# Swaps in a nanobody against the Sphingomonas addiction module toxin RelE

Target, RelE: MSRIDWTVPALEDLRAIDRWLHKNATPDVAVSIITRIRARARFLEDFPHGGRPHRDGLRILRVIGTSYLIRYRIVADAVQVLRVHHEREDWFVEP

Starting nanobody, numbered sequentially along its chain: EVQLVESGGGLVQPGGSLRLSCAASGFTIGLYSMSWVRQAPGKGLEWVSYISGYDGYTNYADSVKGRFTISRDNSKNTLYLQMNSLRAEDTASYYCAREHYITDRFDVWGQGTLVTVSS

All structures were computed, and whether a swap strengthened, weakened or preserved binding was likewise predicted, not measured.

## Step 1: p.Ile102Trp

Should the binder carry p.Ile102Trp, the prediction ran, its affinity would fall sharply. In CDR3, Ile102 had rested against the target's Arg15 and Asp18, and its backbone had hydrogen-bonded to Arg38. The variant could not be placed reliably, perhaps because the indole was too bulky for that stretch of helix.

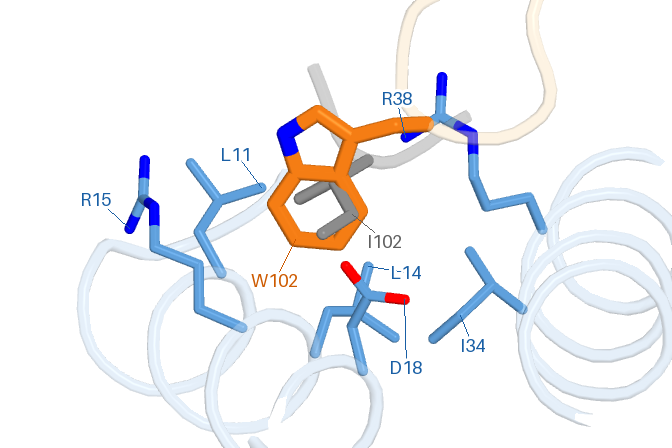
The p.Ile102Trp swap near the target's Arg15, Asp18 and Arg38, with the old side chain gray, the new one orange and target residues blue. Each close-up shows one of several predicted models, with close polar atoms joined by dashes; the text follows the consensus of the predictions, so the two can differ.

## Step 2: p.Tyr101Ile and p.Ile102Glu

Probably, p.Tyr101Ile with p.Ile102Glu left the binder holding the target far less tightly. CDR3's Tyr101 had hydrogen-bonded to the target's Asp18 and lain against Asp18, Val31 and Ile34. No dependable pose emerged. Isoleucine cannot donate that bond, and Glu102 may have been repelled by Asp18, but the two effects could not be separated.

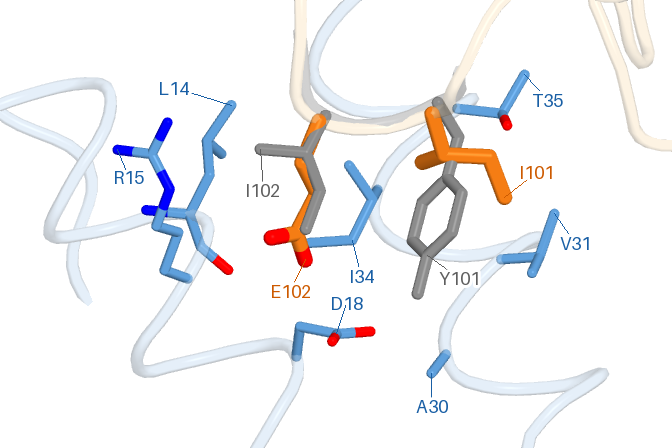
The p.Tyr101Ile and p.Ile102Glu variant laid onto the earlier design's pose, near the target's Arg15, Asp18, Val31 and Ile34.

## Step 3: p.Asp104Tyr

The interface after p.Asp104Tyr was plausibly less stable. Asp104, in CDR3, had leaned on the target's Arg38 and formed a salt bridge with it. Tyrosine may have given up that pairing without offering enough in return, although the variant's pose was too uncertain to tell.

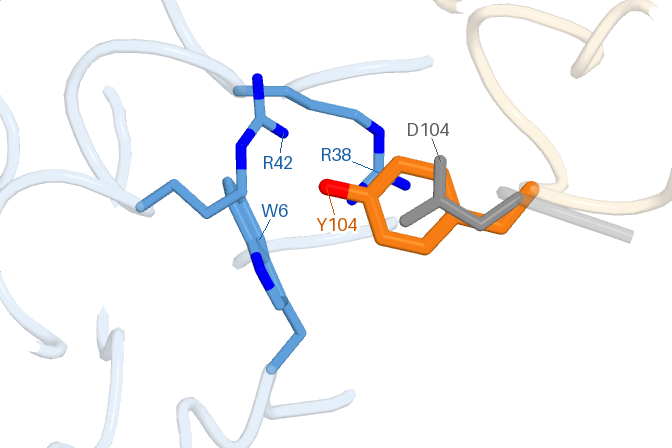
The p.Asp104Tyr swap with the target's Trp6, Arg38 and Arg42.

## Step 4: p.Thr28Arg

With p.Thr28Arg applied, binding was presumably maintained. The binder's Thr28, in CDR1, had only grazed the target's Asp28, whereas arginine formed a salt bridge with it. Exposed charge pairs often gain little over contact with water, which may be why this one did not displace the incumbent, the best design so far.

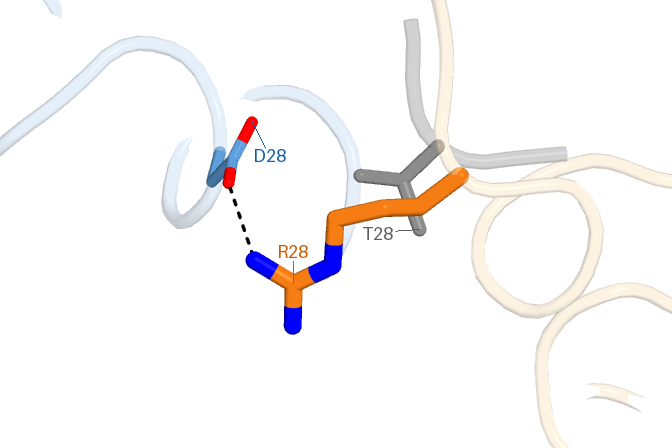
The p.Thr28Arg swap beside the target's Asp28.

## Step 5: p.Tyr101His

If p.Tyr101His were made, binding would probably be about the same, so the incumbent stayed. Like tyrosine, histidine hydrogen-bonded to the target's Asp18 and sat against Asp18, Val31 and Ile34. A smaller ring that could still donate a hydrogen bond seemed to serve equally well.

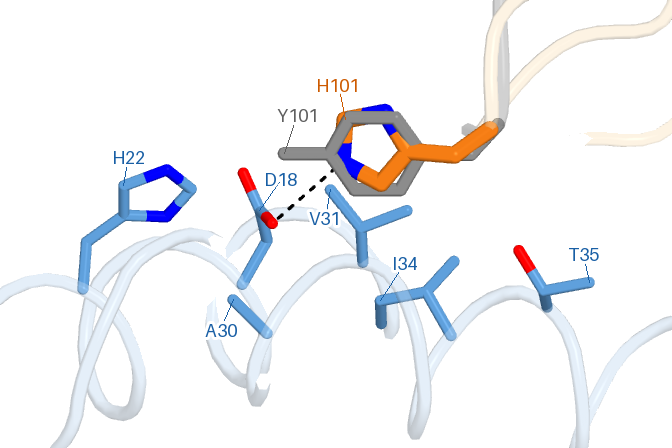
The p.Tyr101His swap among the target's Asp18, His22, Val31 and Ile34.

## Step 6: p.Thr103Leu

For p.Thr103Leu, the computed consequence was that binding held. CDR3's Thr103 had brushed the target's Arg15, and leucine merely skimmed Arg15 and Arg38, apparently burying little. Elsewhere, the binder's Tyr57 gained a hydrogen bond to the target's Asp46, while Ile102 slipped off Arg15. The swap was not kept.

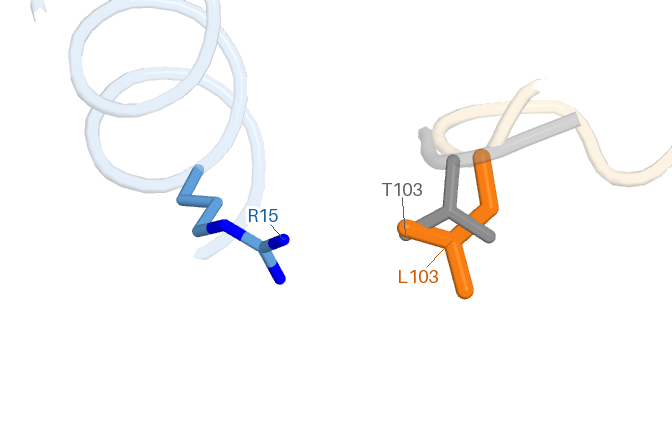
The p.Thr103Leu swap beside the target's Arg15.

## Step 7: p.Asp104Glu

Should the binder carry p.Asp104Glu, its affinity was expected to hold steady. The longer acid preserved aspartate's packing and salt bridge with the target's Arg38 and also paired with Arg42. That extra reach brought no clear benefit, possibly offset by the cost of fixing a more flexible side chain, and Asp104 stayed.

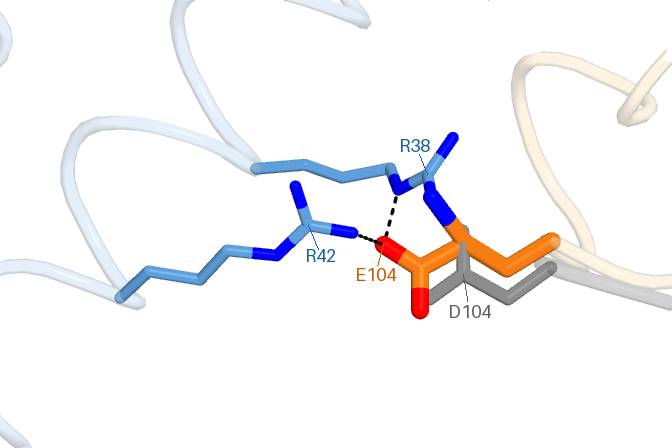
The p.Asp104Glu swap with the target's Arg38 and Arg42.

## Step 8: p.Gly53Ala and p.Tyr101Phe

Together, p.Gly53Ala and p.Tyr101Phe probably left the binder far more loosely bound. Gly53, in CDR2, had made only slight contact with the target's Thr35, while Tyr101 had supplied the hydrogen bond to Asp18. The pair added a methyl group and removed a hydroxyl; with no trustworthy pose, this step alone could not apportion the loss.

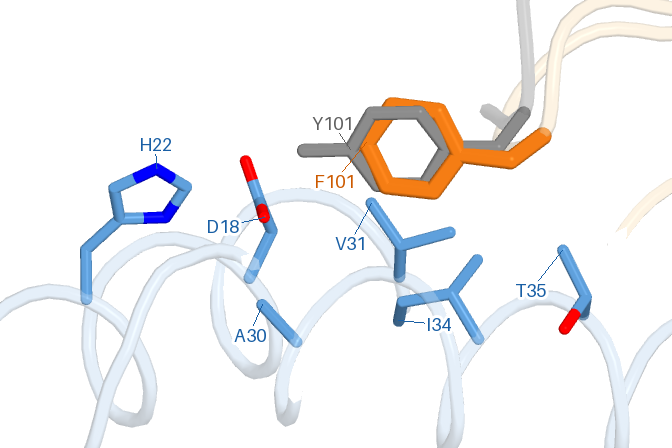
The p.Tyr101Phe swap near the target's Asp18, Val31, Ile34 and Thr35.

## Step 9: p.Tyr101Phe

The interface after p.Tyr101Phe alone was plausibly much less stable. Phenylalanine retained the ring that had met the target's Val31 and Ile34, but lacked the hydroxyl for Asp18, and no reliable pose was found. This swap could therefore account for the previous loss. Given that histidine was tolerated, the hydrogen bond looked important.

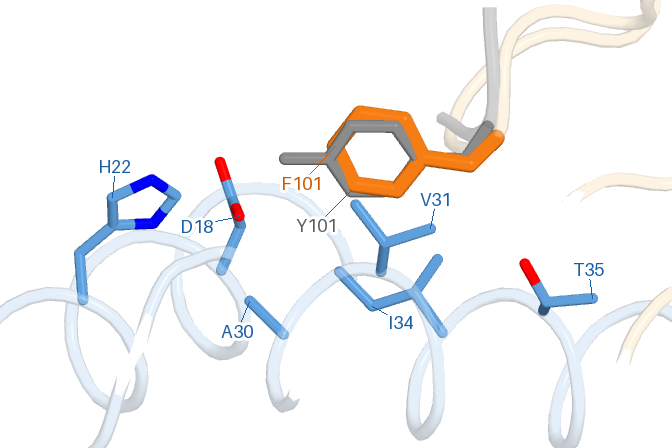
The p.Tyr101Phe swap with the target's Asp18, Ala30, Val31 and Ile34.

## Step 10: p.Tyr50Arg

With p.Tyr50Arg applied, binding was presumably enhanced, and this variant became the incumbent. CDR2's Tyr50 had scarcely reached the target's Arg42. Arginine brought its own positive charge close to that residue, an arrangement that is normally repulsive, so the contacts did not explain the gain.

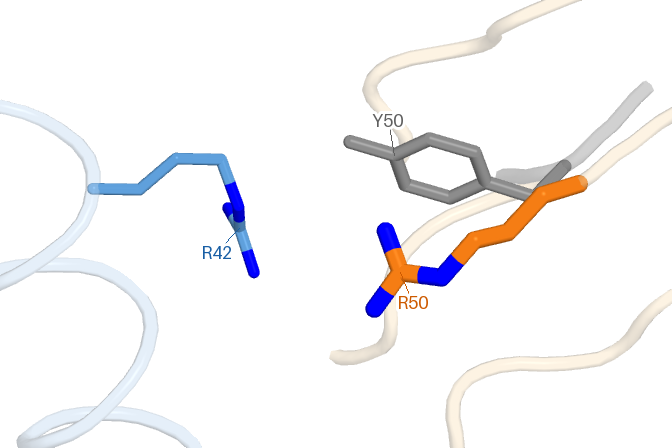
The p.Tyr50Arg swap beside the target's Arg42.

## Step 11: p.Leu31Gln

If p.Leu31Gln were made, binding would probably be badly compromised. In CDR1, Leu31 had nestled against the target's Asp28 and Ser32, with a backbone hydrogen bond to Thr35. The variant had no credible pose. Since glutamine has the same backbone groups, losing the nonpolar side chain was the likelier cause.

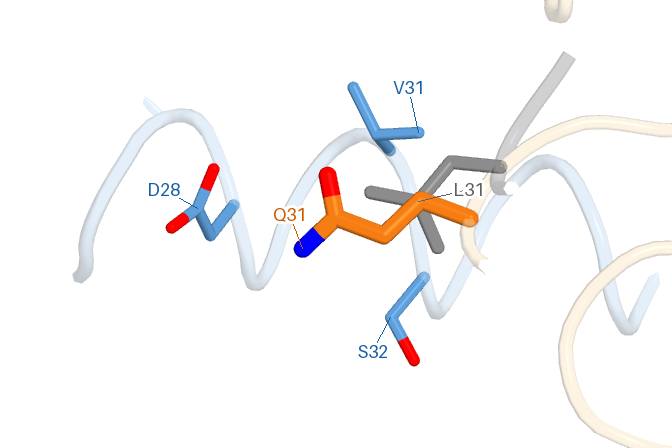
The p.Leu31Gln swap near the target's Asp28, Val31 and Ser32.

## Step 12: p.Arg50Glu

In the case of p.Arg50Glu, predicted binding worsened. Replacing the binder's arginine with an acid might have turned the like-charge encounter with the target's Arg42 into a salt bridge, but Glu50 made no lasting contact with the target. Simple charge matching did not account for this position, and Arg50 remained.

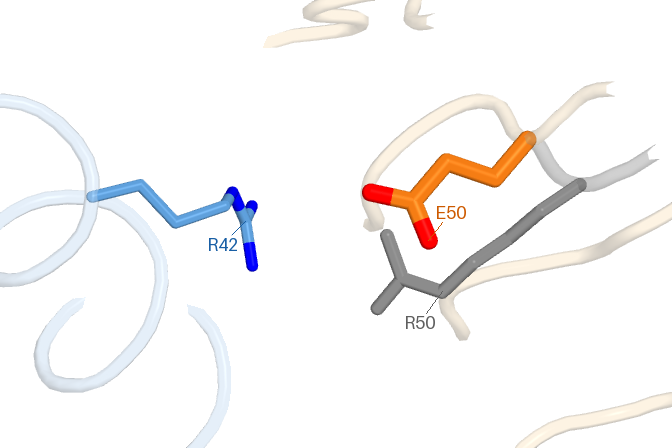
The p.Arg50Glu swap with the target's Arg42.

## Step 13: p.Tyr32Lys

Should the binder carry p.Tyr32Lys, its affinity was predicted to drop steeply. CDR1's Tyr32 had covered the target's Val31, and the lysine variant could not be positioned with confidence. A flexible, charged chain was presumably a poor substitute for a flat ring on this hydrophobic spot.

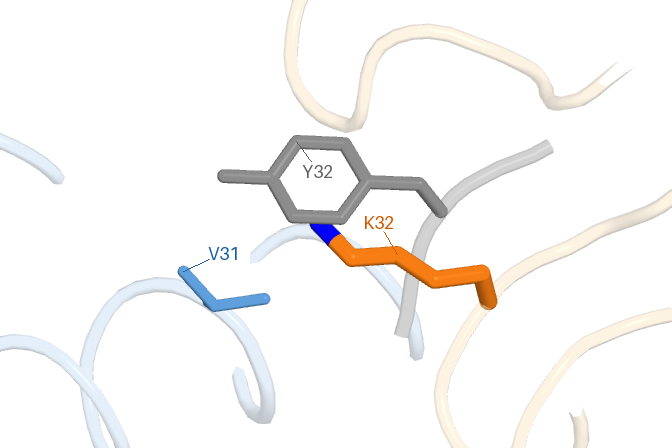
The p.Tyr32Lys swap beside the target's Val31.

## Step 14: p.Ser33Phe

Probably, p.Ser33Phe left the binder gripping the target far more tightly, and the variant took over as incumbent. Ser33, in CDR1, had made no persistent contact. Phenylalanine settled against the target's Thr35, Arg38, Ala39 and Arg42, apparently filling unused space along the helix; arginine side chains can offer a ring both nonpolar stems and flat cationic faces.

Other binder residues gained contacts too: Arg50 packed against Arg42, Glu99 formed a salt bridge with it, and Tyr54 regained the hydrogen bond to Arg36 seen in the starting design.

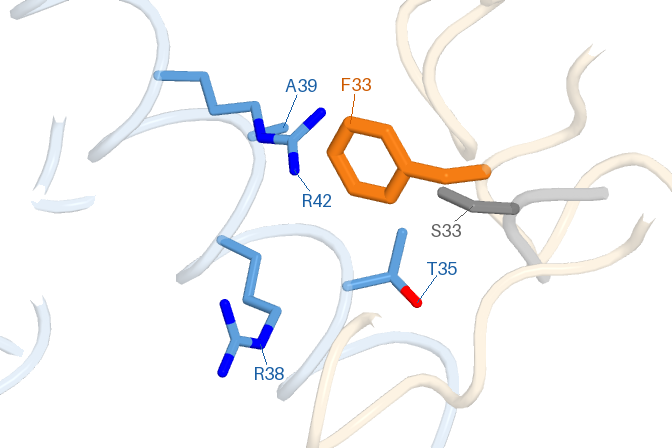
The p.Ser33Phe swap among the target's Thr35, Arg38, Ala39 and Arg42.

## Step 15: p.Tyr101Leu

The interface after p.Tyr101Leu was plausibly far less stable. Leucine still met the target's Val31 and Ile34 but lost both the hydrogen bond and the packing with Asp18. The binder's Ile102 also left Asp18 and picked up Leu14. As with phenylalanine, hydrophobic bulk seemed insufficient without a donor for the carboxylate.

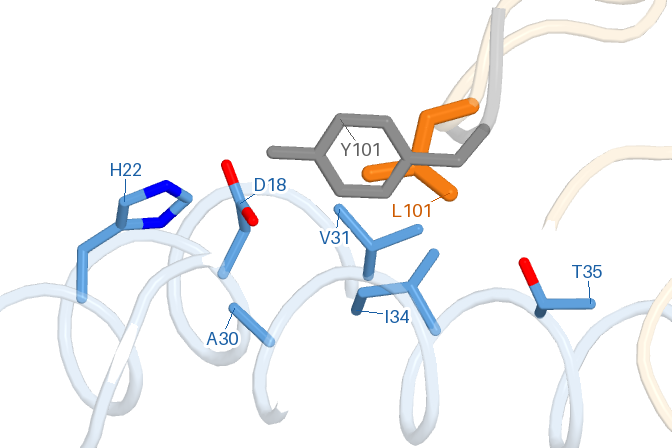
The p.Tyr101Leu swap near the target's Asp18, Val31 and Ile34.

## Step 16: p.Tyr54His

With p.Tyr54His applied, binding was presumably preserved, and the incumbent stood. CDR2's Tyr54 had both lain against the target's Arg36 and hydrogen-bonded to it; histidine kept only the packing. This hydrogen bond appeared dispensable while a ring remained in place.

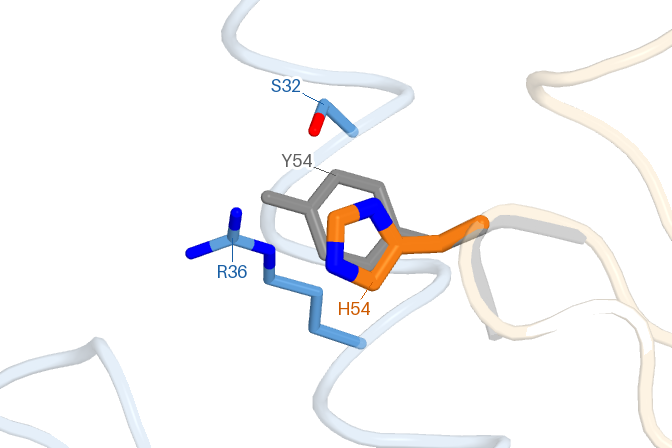
The p.Tyr54His swap with the target's Ser32 and Arg36.

## Step 17: p.Phe33Ile

If p.Phe33Ile were made, binding would probably be severely compromised. Isoleucine kept the contacts with the target's Thr35, Arg38 and Ala39 but no longer reached Arg42. New links to Arg38, a salt bridge from the binder's Glu99 and a backbone hydrogen bond from Thr103, did not compensate. The site seemed to need the ring's reach and flat face, which serine had also lacked.

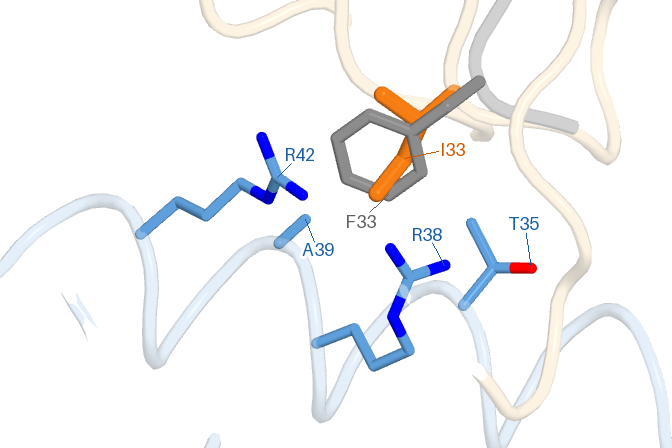
The p.Phe33Ile swap among the target's Thr35, Arg38, Ala39 and Arg42.

## Step 18: p.Tyr57Lys and p.Asp104Trp

For p.Tyr57Lys combined with p.Asp104Trp, computed binding improved, and both swaps entered the incumbent. CDR2's Tyr57 had hydrogen-bonded to the target's Asp46. Lysine formed salt bridges with Glu45 and Asp46 and hydrogen-bonded to the backbone of Arg42, despite lying near that residue's positive charge.

Asp104 by then only grazed the target's Arg38 and Arg42, whereas tryptophan spread over Trp6, Leu11, Leu14 and Arg38. With little charge pairing left to lose, the broad indole may have been suitable where tyrosine earlier was not. Neither swap was tested alone, so the credit could not be divided.

Meanwhile, the binder's Ser52 and Asn59 gained hydrogen bonds to Arg42, Glu99 lost its salt bridge there, and Arg50 stopped packing against Arg42 and came near Arg38. Leu31 lost touch with the target's Asp28.

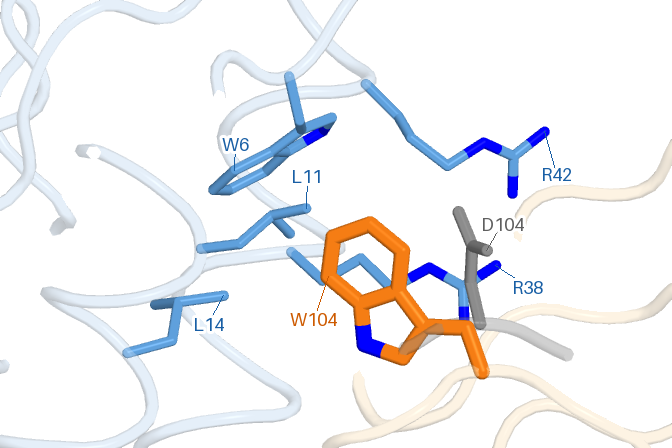
The p.Asp104Trp swap with the target's Trp6, Leu11, Leu14, Arg38 and Arg42.

## Step 19: p.Tyr101Pro

Should the binder carry p.Tyr101Pro, its affinity was expected to fall sharply. Proline stayed against the target's Val31 and Ile34 but lost Asp18, again suggesting the need for a donor, and it may also have constrained the loop. The binder's Ile102 gained contact with Leu14 and Arg15, while Leu31 left Val31 and Tyr54 lost its hydrogen bond to Arg36. The incumbent was retained.

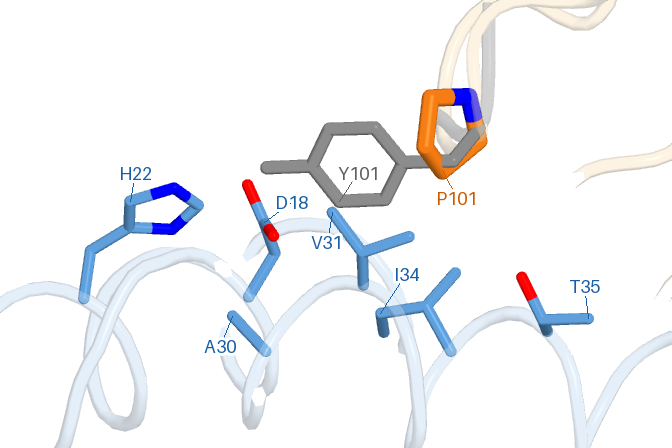
The p.Tyr101Pro swap near the target's Asp18, Val31 and Ile34.

## The resulting design and what RelE favored

The best design carried p.Ser33Phe, p.Tyr50Arg, p.Tyr57Lys and p.Asp104Trp. It was predicted to bind far better than the starting nanobody, through a confidently modelled interface.

Final sequence: EVQLVESGGGLVQPGGSLRLSCAASGFTIGLYFMSWVRQAPGKGLEWVSRISGYDGKTNYADSVKGRFTISRDNSKNTLYLQMNSLRAEDTASYYCAREHYITWRFDVWGQGTLVTVSS

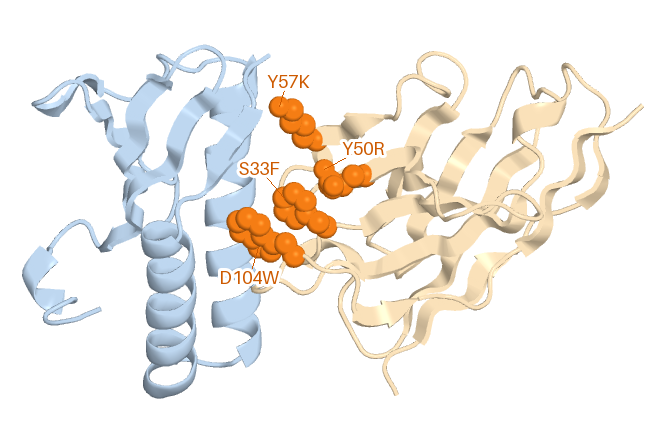
The whole final complex, with the target pale blue, the binder pale orange and the side chains that differ from the start as orange spheres.

The predictions favored a binder lying across the target's helices, anchored by rings at positions 33 and 101. Phe33 covered the target's surface from Thr35 to Arg42. Position 101 needed a ring able to hydrogen-bond to Asp18 while resting on Val31 and Ile34, either tyrosine or histidine. Around these, the favored residues were Leu31 and Tyr32 against the target's Val31, Ile102 against Asp18 and Ile34, and tyrosine or histidine at 54 against Arg36.

Lys57 facing the target's acidic Glu45 and Asp46 and Trp104 on the hydrophobic patch of Trp6, Leu11 and Leu14 were favored as a pair. Arg50 was preferred over tyrosine and glutamate, for reasons the contacts left unclear.

The predictions argued against removing the donor at 101, putting serine or isoleucine at 33, introducing glutamine at 31 or lysine at 32, enlarging 102 to tryptophan, and placing tyrosine at 104. Extra salt bridges from positions 28 and 104 made little computed difference; the large changes came mainly where side chains fitted closely against the helices.